# Editing a minibinder against an archaeal DUF86 protein

The starting design is a 65-residue minibinder, an N-terminal loop followed by two helices, set against a DUF86 domain-containing protein from Archaea.

Target sequence: MNDEIASKLEHLREYVTILKGYQHHQIEELQTDHTLKGAIERYLEVALECTIDIGEMIISREKLKRPESYQEVFLILGEQGILPKNFAILNSRL

Starting binder: MNLFDFLESDDDDDEDVKEAKEIAKEAIEIAKKAEKEDDPDIAGLKKALAEILLMALVVYLVKKQ

The two are predicted to dock like this:
Amino acid sequence: MNDEIASKLEHLREYVTILKGYQHHQIEELQTDHTLKGAIERYLEVALECTIDIGEMIISREKLKRPESYQEVFLILGEQGILPKNFAILNSRL
Amino acid sequence: MNLFDFLESDDDDDEDVKEAKEIAKEAIEIAKKAEKEDDPDIAGLKKALAEILLMALVVYLVKKQ
């Protein structure tokens, strides 16, 4: 259990490091460089999928209710106080 | 301006954009508090989610404009 979560966290950390490398770009570059924007969006997708996988593993480890959707993963974690509820609301709007 | 400065601007935005920027600021504060989390798996998840949500908000807001 901890080996699988730790492995996913290492991958997640790498995706986040890549995303942080994009932070210095200008807003105008995202508006005009579709390759840059596409790359950021792709890393956001794989990073988010990784957080969902980790969230499901934590839910199973804590013997919480099995989620029926990706959105429910964040809702369950928010209800348990593991994540702030604002993350679940923000994710639903994005 | 860079992506981070964009999130901190507060001029003449519509209500949905202002709300998104406020949530981004809360995500930054939560990431800072993750350093006090005793469970390293949860601490790592909190930090990563905050960074992901910040960048996702930037991309989302760029699309809206």

All structures and outcomes here are computed predictions, not measurements.

The binder's second helix lies along a largely hydrophobic face of the target's helices. Its first helix covers target Phe87 and Leu90, while its N-terminal loop hydrogen-bonds along target His25 to Ile27. This is our initial working design, and every edit is made in the binder.

## 1. Lys46 to Tyr

Lys46, on the second helix, only grazes target Ile82, Leu83 and Phe87. For Lys46 to Tyr, the predicted call is worse binding. The candidate cannot be placed confidently on the target, so there are no reliable contacts to explain why. Lysine stays.

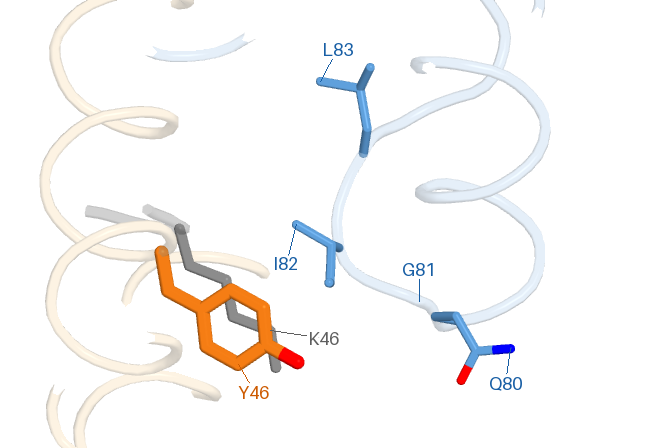
Lys46 to Tyr, with the old side chain gray, the new one orange, and target Gln80, Gly81, Ile82 and Leu83 blue. These views use one predicted model apiece and draw its polar contacts as dashes; the text goes by what most predictions agree on, which may be fewer bonds.

## 2. Ile52 to Leu

Ile52, midway along the second helix, rests against target Val16 and Ala47. Compared with the working design, Ile52 to Leu produces looser predicted binding. Its placement is uncertain, but since both residues are similarly hydrophobic, side-chain shape may matter here. We keep isoleucine.

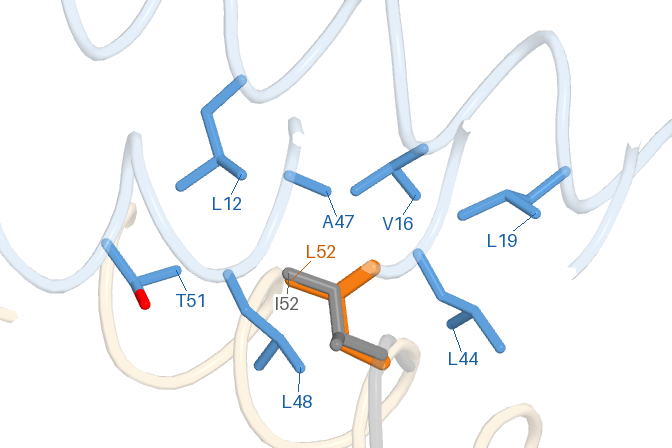
Ile52 to Leu among target residues including Val16, Ala47 and Leu48.

## 3. Phe6 to Met

Phe6, in the N-terminal loop, leans on target Ile27. The computed verdict on Phe6 to Met is neutral for binding. Methionine still reaches Ile27, which may be enough, while contacts elsewhere come and go. The edit is not carried forward.

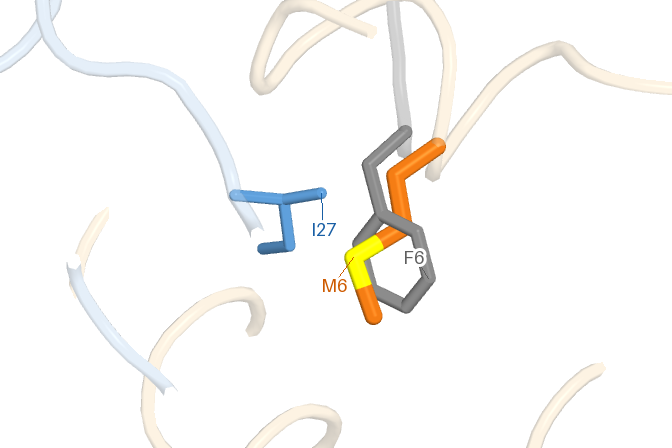
Phe6 to Met beside target Ile27.

## 4. Glu51 to Ser

Glu51, on the second helix, lies against target Val16 and Lys20. Applied here, Glu51 to Ser is predicted to be detrimental to binding. No dependable arrangement emerges, so I can only suggest that glutamate's reach and its negative charge near Lys20 are missed. Glutamate remains.

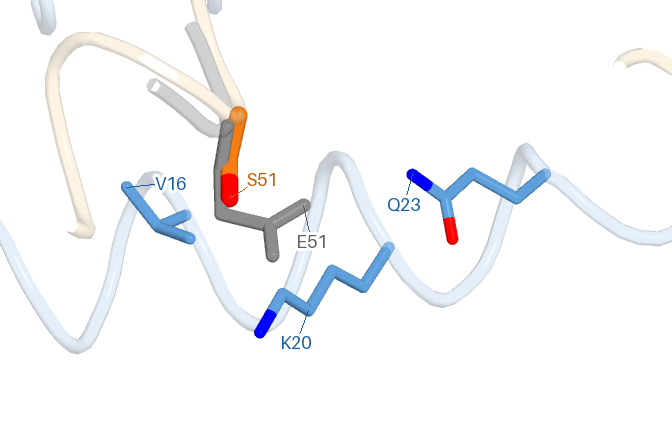
Glu51 to Ser with target Val16, Lys20 and Gln23.

## 5. Phe6 to Ile

We return to the loop's Phe6 and its contact with target Ile27. The outcome of Phe6 to Ile is no real change in predicted binding. Isoleucine preserves the contact, as methionine does, suggesting that a hydrophobic side chain suffices without a ring. Phenylalanine stays.

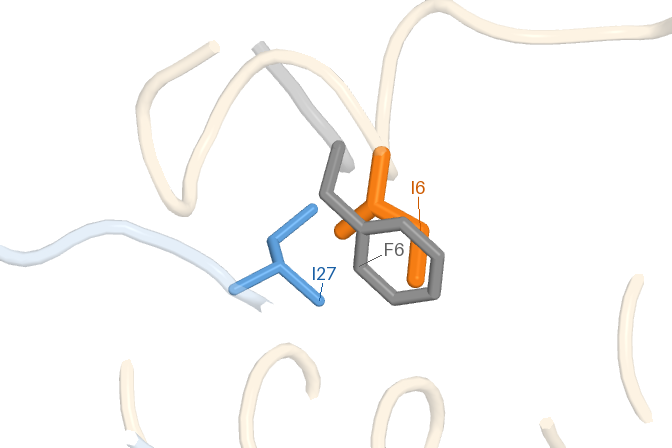
Phe6 to Ile beside target Ile27.

## 6. Ile42 to Glu

Ile42, early in the second helix, meets target Ile82. For Ile42 to Glu, the call is far worse predicted binding. The complex has no trustworthy geometry, though putting a carboxylate against a hydrophobic neighbor would plausibly be costly. The edit is dropped.

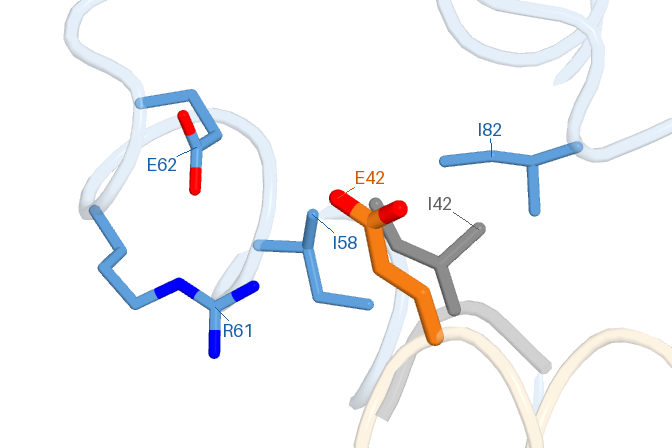
Ile42 to Glu with target Ile58, Arg61, Glu62 and Ile82.

## 7. Glu8 to Phe and Asp41 to Ile

Glu8, in the loop, has no persistent target partner. Asp41, on the second helix, touches target Ile5 and Leu9 and forms a salt bridge with Arg61. Together the edits produce tighter predicted binding, and this candidate becomes the working design.

Phe8 finds no steady partner either, while Ile41 keeps only target Ile5. Binder Leu53 gains target Leu94, and some other hydrophobic contacts lapse. Isoleucine may suit the nonpolar patch well enough to offset the lost salt bridge, but neither edit can be credited alone.

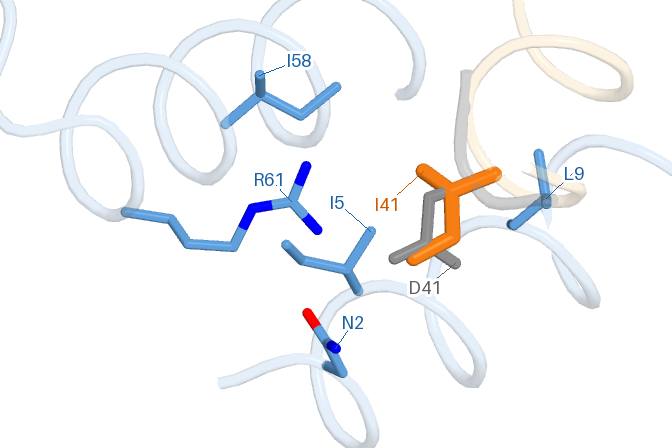
Asp41 to Ile with target Asn2, Ile5, Leu9, Ile58 and Arg61.

## 8. Ala56 to Lys

Ala56, on the second helix, sits against target Leu44. The computed verdict on Ala56 to Lys is neutral for binding. Lysine retains that contact, reaches target Leu94 and hydrogen-bonds to Asn91. The cost of partly burying a charge may cancel these gains, and we keep alanine.

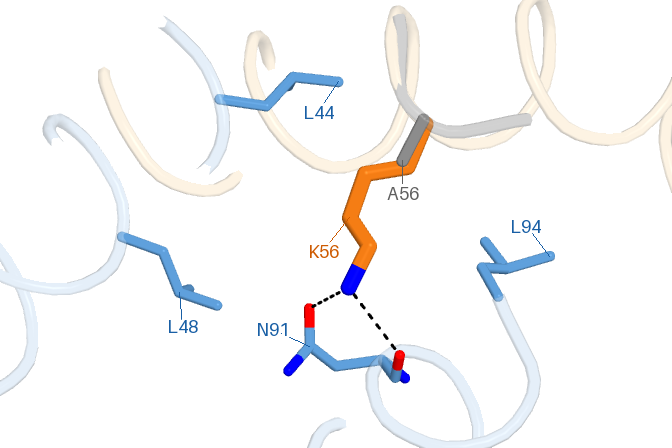
Ala56 to Lys with target Leu44, Leu48, Asn91 and Leu94.

## 9. Leu3 to Arg

The loop's Leu3 nestles against target Gln23, Ile27 and Leu30, and its backbone hydrogen-bonds to those of Gln23 and His25. Leu3 to Arg is predicted to be severely detrimental to binding.

Arginine manages only a hydrogen bond to target Gln23, and binder Met1 and Phe6 lose their hold as well. Leucine probably anchors the loop in this hydrophobic patch, and it stays.

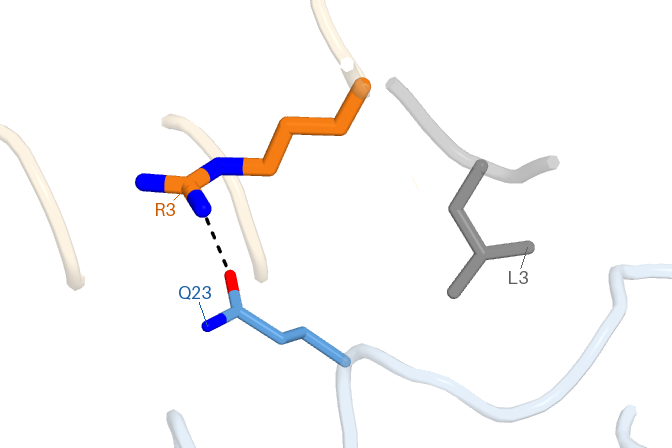
Leu3 to Arg near target Gln23, with the old binder overlaid on the new pose.

## 10. Met55 to Gln

Met55, on the second helix, fits among target Leu19, Gln23, Ile40 and Leu44. The outcome of Met55 to Gln is a loss of predicted binding. Glutamine touches Leu19 and Leu44 and hydrogen-bonds to the Leu19 backbone, but gives up Gln23 and Ile40. An amide seems a poor match for this mostly nonpolar pocket, so methionine remains.

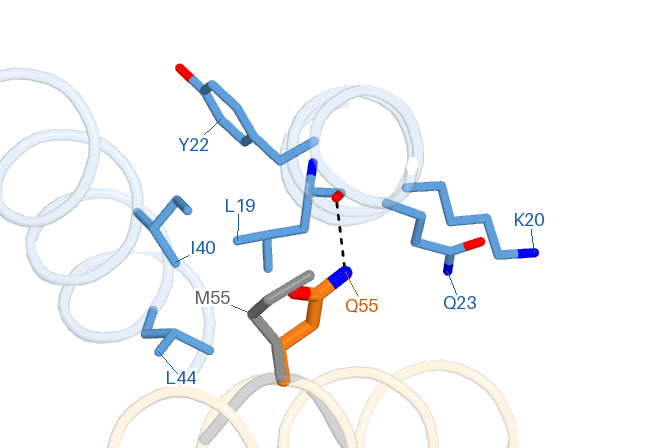
Met55 to Gln among target residues including Leu19, Gln23, Ile40 and Leu44.

## 11. Leu49 to Val

Leu49, on the second helix, contacts target Thr51, Phe74, Leu83, Phe87 and Asn91. For Leu49 to Val, the call is no appreciable difference in predicted binding. Valine holds on to Leu83 alone, so the contacts do not readily explain this tolerance. The working design keeps leucine.

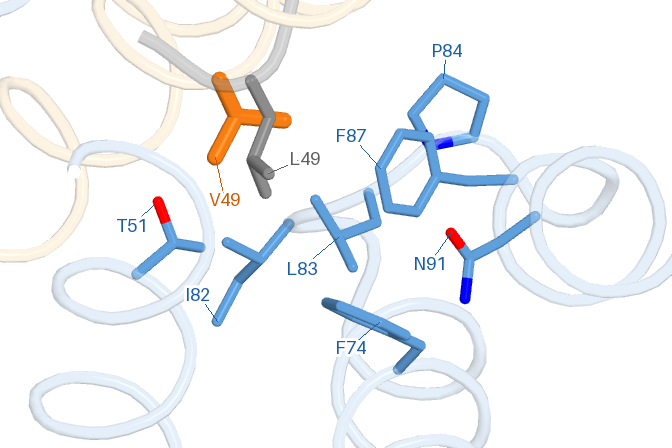
Leu49 to Val among target residues including Thr51, Phe74, Leu83 and Phe87.

## 12. Lys46 to Arg

In the working design, Lys46 brushes target Ile82, Leu83, Pro84 and Phe87. By comparison, Lys46 to Arg produces looser modelled binding. Arginine adds hydrogen bonds to the backbone of target Gly81 and Ile82, which leaves the loss unexplained. Since tyrosine also fares worse, extra bulk may be unwelcome. Lysine is retained.

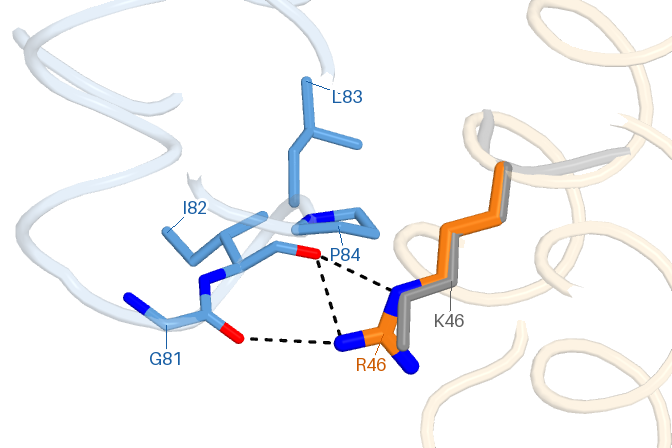
Lys46 to Arg with target Gly81, Ile82, Leu83 and Pro84.

## 13. Met1 to Tyr and Val59 to Asn

Met1, at the loop's tip, hydrogen-bonds through its backbone to target Gln26 and Ile27. Val59, late in the second helix, touches target Glu41 and Leu44. The computed verdict on the pair is strongly destabilizing for binding.

Tyr1 keeps the backbone bonds and rests on target Ile27. Asn59 hydrogen-bonds to target Glu41 but leaves Leu44, and binder Met55 loses target Leu19. Poorer helix packing could be responsible, although the edits cannot be separated. Both are dropped.

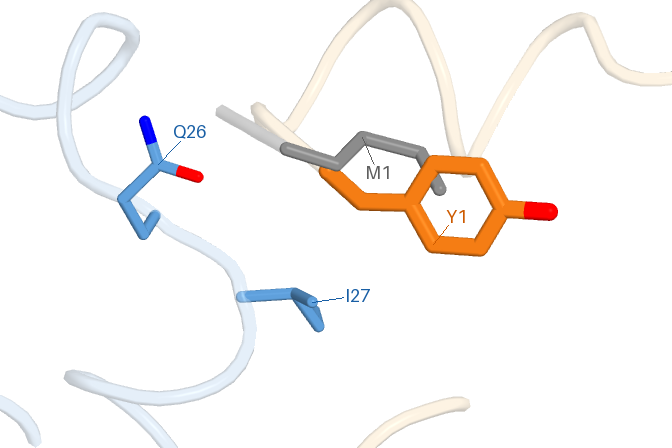
Met1 to Tyr with target Gln26 and Ile27.

## 14. Met55 to Trp

Met55 still occupies the pocket of target Leu19, Gln23, Ile40 and Leu44. Applied here, Met55 to Trp is predicted to be neutral for binding. The ring trades target Leu44 for Tyr22. Taken with glutamine, this suggests that nonpolar character matters more than exact size. We continue with methionine.

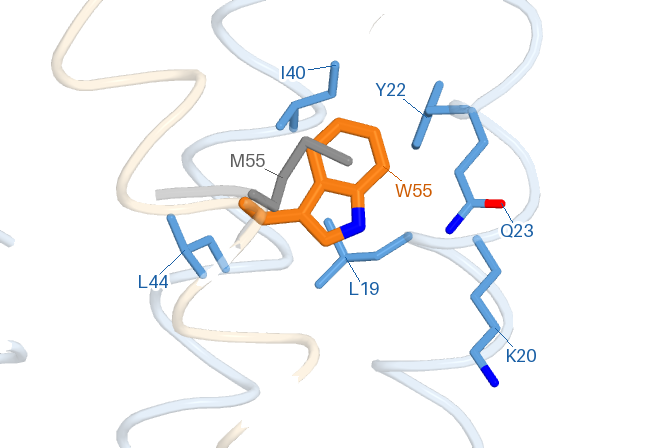
Met55 to Trp among target residues including Leu19, Tyr22, Ile40 and Leu44.

## 15. Ile30 to Ser and Ile41 to Arg

Ile30, on the first helix, covers target Pro84 and Phe87, while Ile41, on the second, meets target Ile5. The outcome of these edits is a large loss of predicted binding.

Ser30 no longer reaches Phe87. Arg41 touches target Ile5 and Leu9 but brings its positive charge close to target Arg61. Lost hydrophobic contact and repulsion could both contribute, and neither edit is kept.

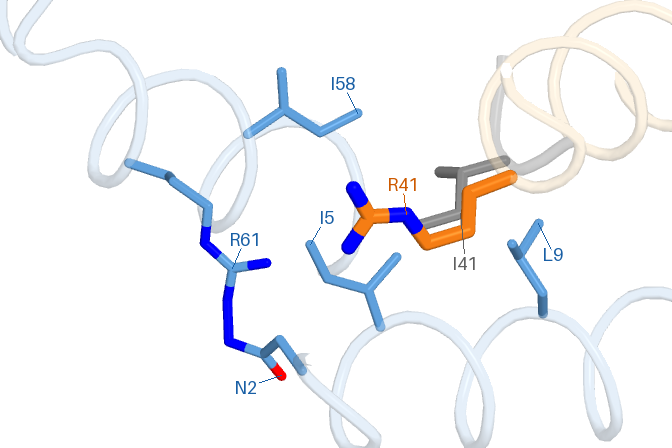
Ile41 to Arg with target Asn2, Ile5, Leu9, Ile58 and Arg61.

## 16. Ile30 to Val

Again we start from Ile30 against target Pro84 and Phe87. For Ile30 to Val, the call is better predicted binding, and valine joins the working design. It keeps Phe87 and releases Pro84, while binder Met55 loses target Gln23. The smaller side chain may fit more comfortably, but the contacts alone do not explain the gain.

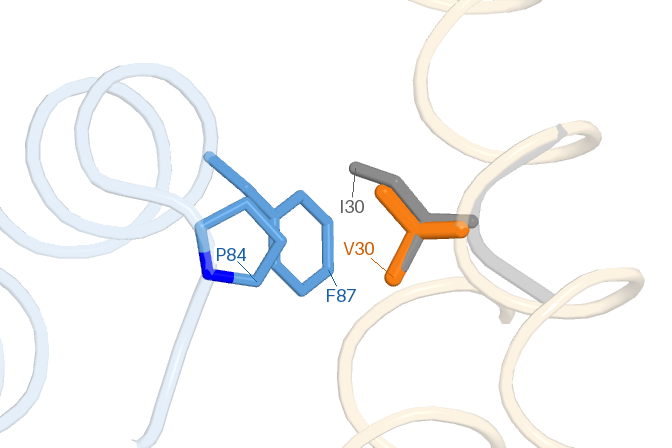
Ile30 to Val beside target Pro84 and Phe87.

## 17. Asp39 to Ile and Ile52 to Met

Asp39, in the loop between the helices, forms a salt bridge with target Arg61, and Ile52, on the second helix, touches target Ala47. Compared with the working design, the pair produces far looser predicted binding.

Ile39 has no lasting target contact, while Met52 spreads across target Ala47, Leu48 and Thr51. The missing salt bridge may matter, as may the altered shape at position 52, where leucine also does worse. Both edits are discarded.

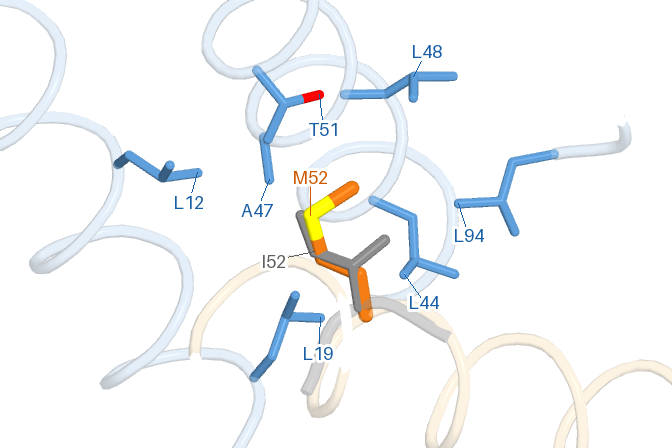
Ile52 to Met among target residues including Ala47, Leu48 and Thr51.

## 18. Phe4 to Gln

Phe4, in the N-terminal loop, makes only glancing contact with target Gln23. The computed verdict on Phe4 to Gln is stabilizing for binding, and the edit is kept.

Gln4 settles against Gln23, with a hydrogen bond between their backbones. Binder Glu51 exchanges its hydrogen bond to Gln23 for a salt bridge with target Lys20. A polar residue probably helps the loop sit closer to this polar edge.

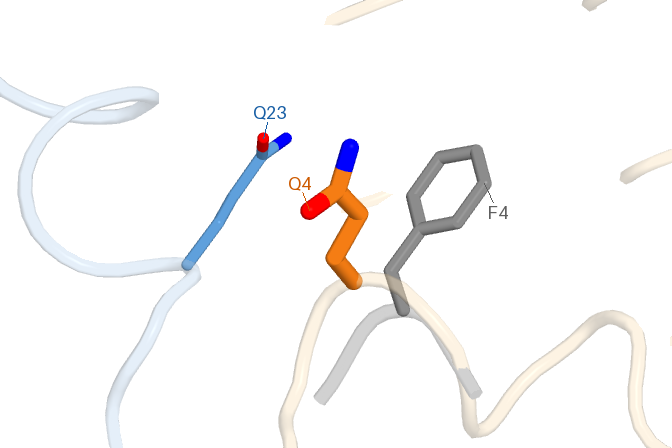
Phe4 to Gln beside target Gln23.

## The final design and what the target wants

The best design carries Phe4 to Gln, Glu8 to Phe, Ile30 to Val and Asp41 to Ile. It is predicted to bind far better than the start, with a confidently modelled interface.

Final binder: MNLQDFLFSDDDDDEDVKEAKEIAKEAIEVAKKAEKEDDPIIAGLKKALAEILLMALVVYLVKKQ

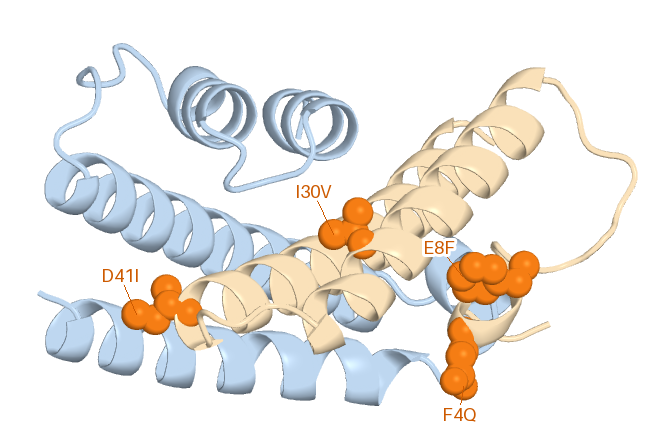
The final complex, with the target pale blue, the binder pale orange and side chains that differ from the start as orange spheres.

The predictions favor a hydrophobic face on the binder's second helix: isoleucine at 42 against target Ile82, isoleucine at 52 against target Ala47, and methionine or tryptophan at 55 beside target Leu19 and Ile40. Isoleucine at 41 and valine at 59 also look suitable, on the evidence of paired edits only. Position 49 tolerates valine, and 56 tolerates lysine. On the first helix, valine is preferred at 30, against target Phe87.

In the binder's N-terminal loop, they favor Leu3 as the anchor, glutamine at 4 and backbone hydrogen bonds along target Gln23 to Ile27, with several hydrophobic residues acceptable at 6. They also favor retaining binder Lys46, Glu51 opposite target Lys20 and, less certainly, Asp39 opposite target Arg61.

They argue against arginine at 3, glutamate at 42, glutamine at 55, bulkier residues at 46 and probably positive charge near target Arg61. Extra hydrogen bonds alone are a poor guide, since those added at 46, 55 and 56 bring no gain in predicted binding.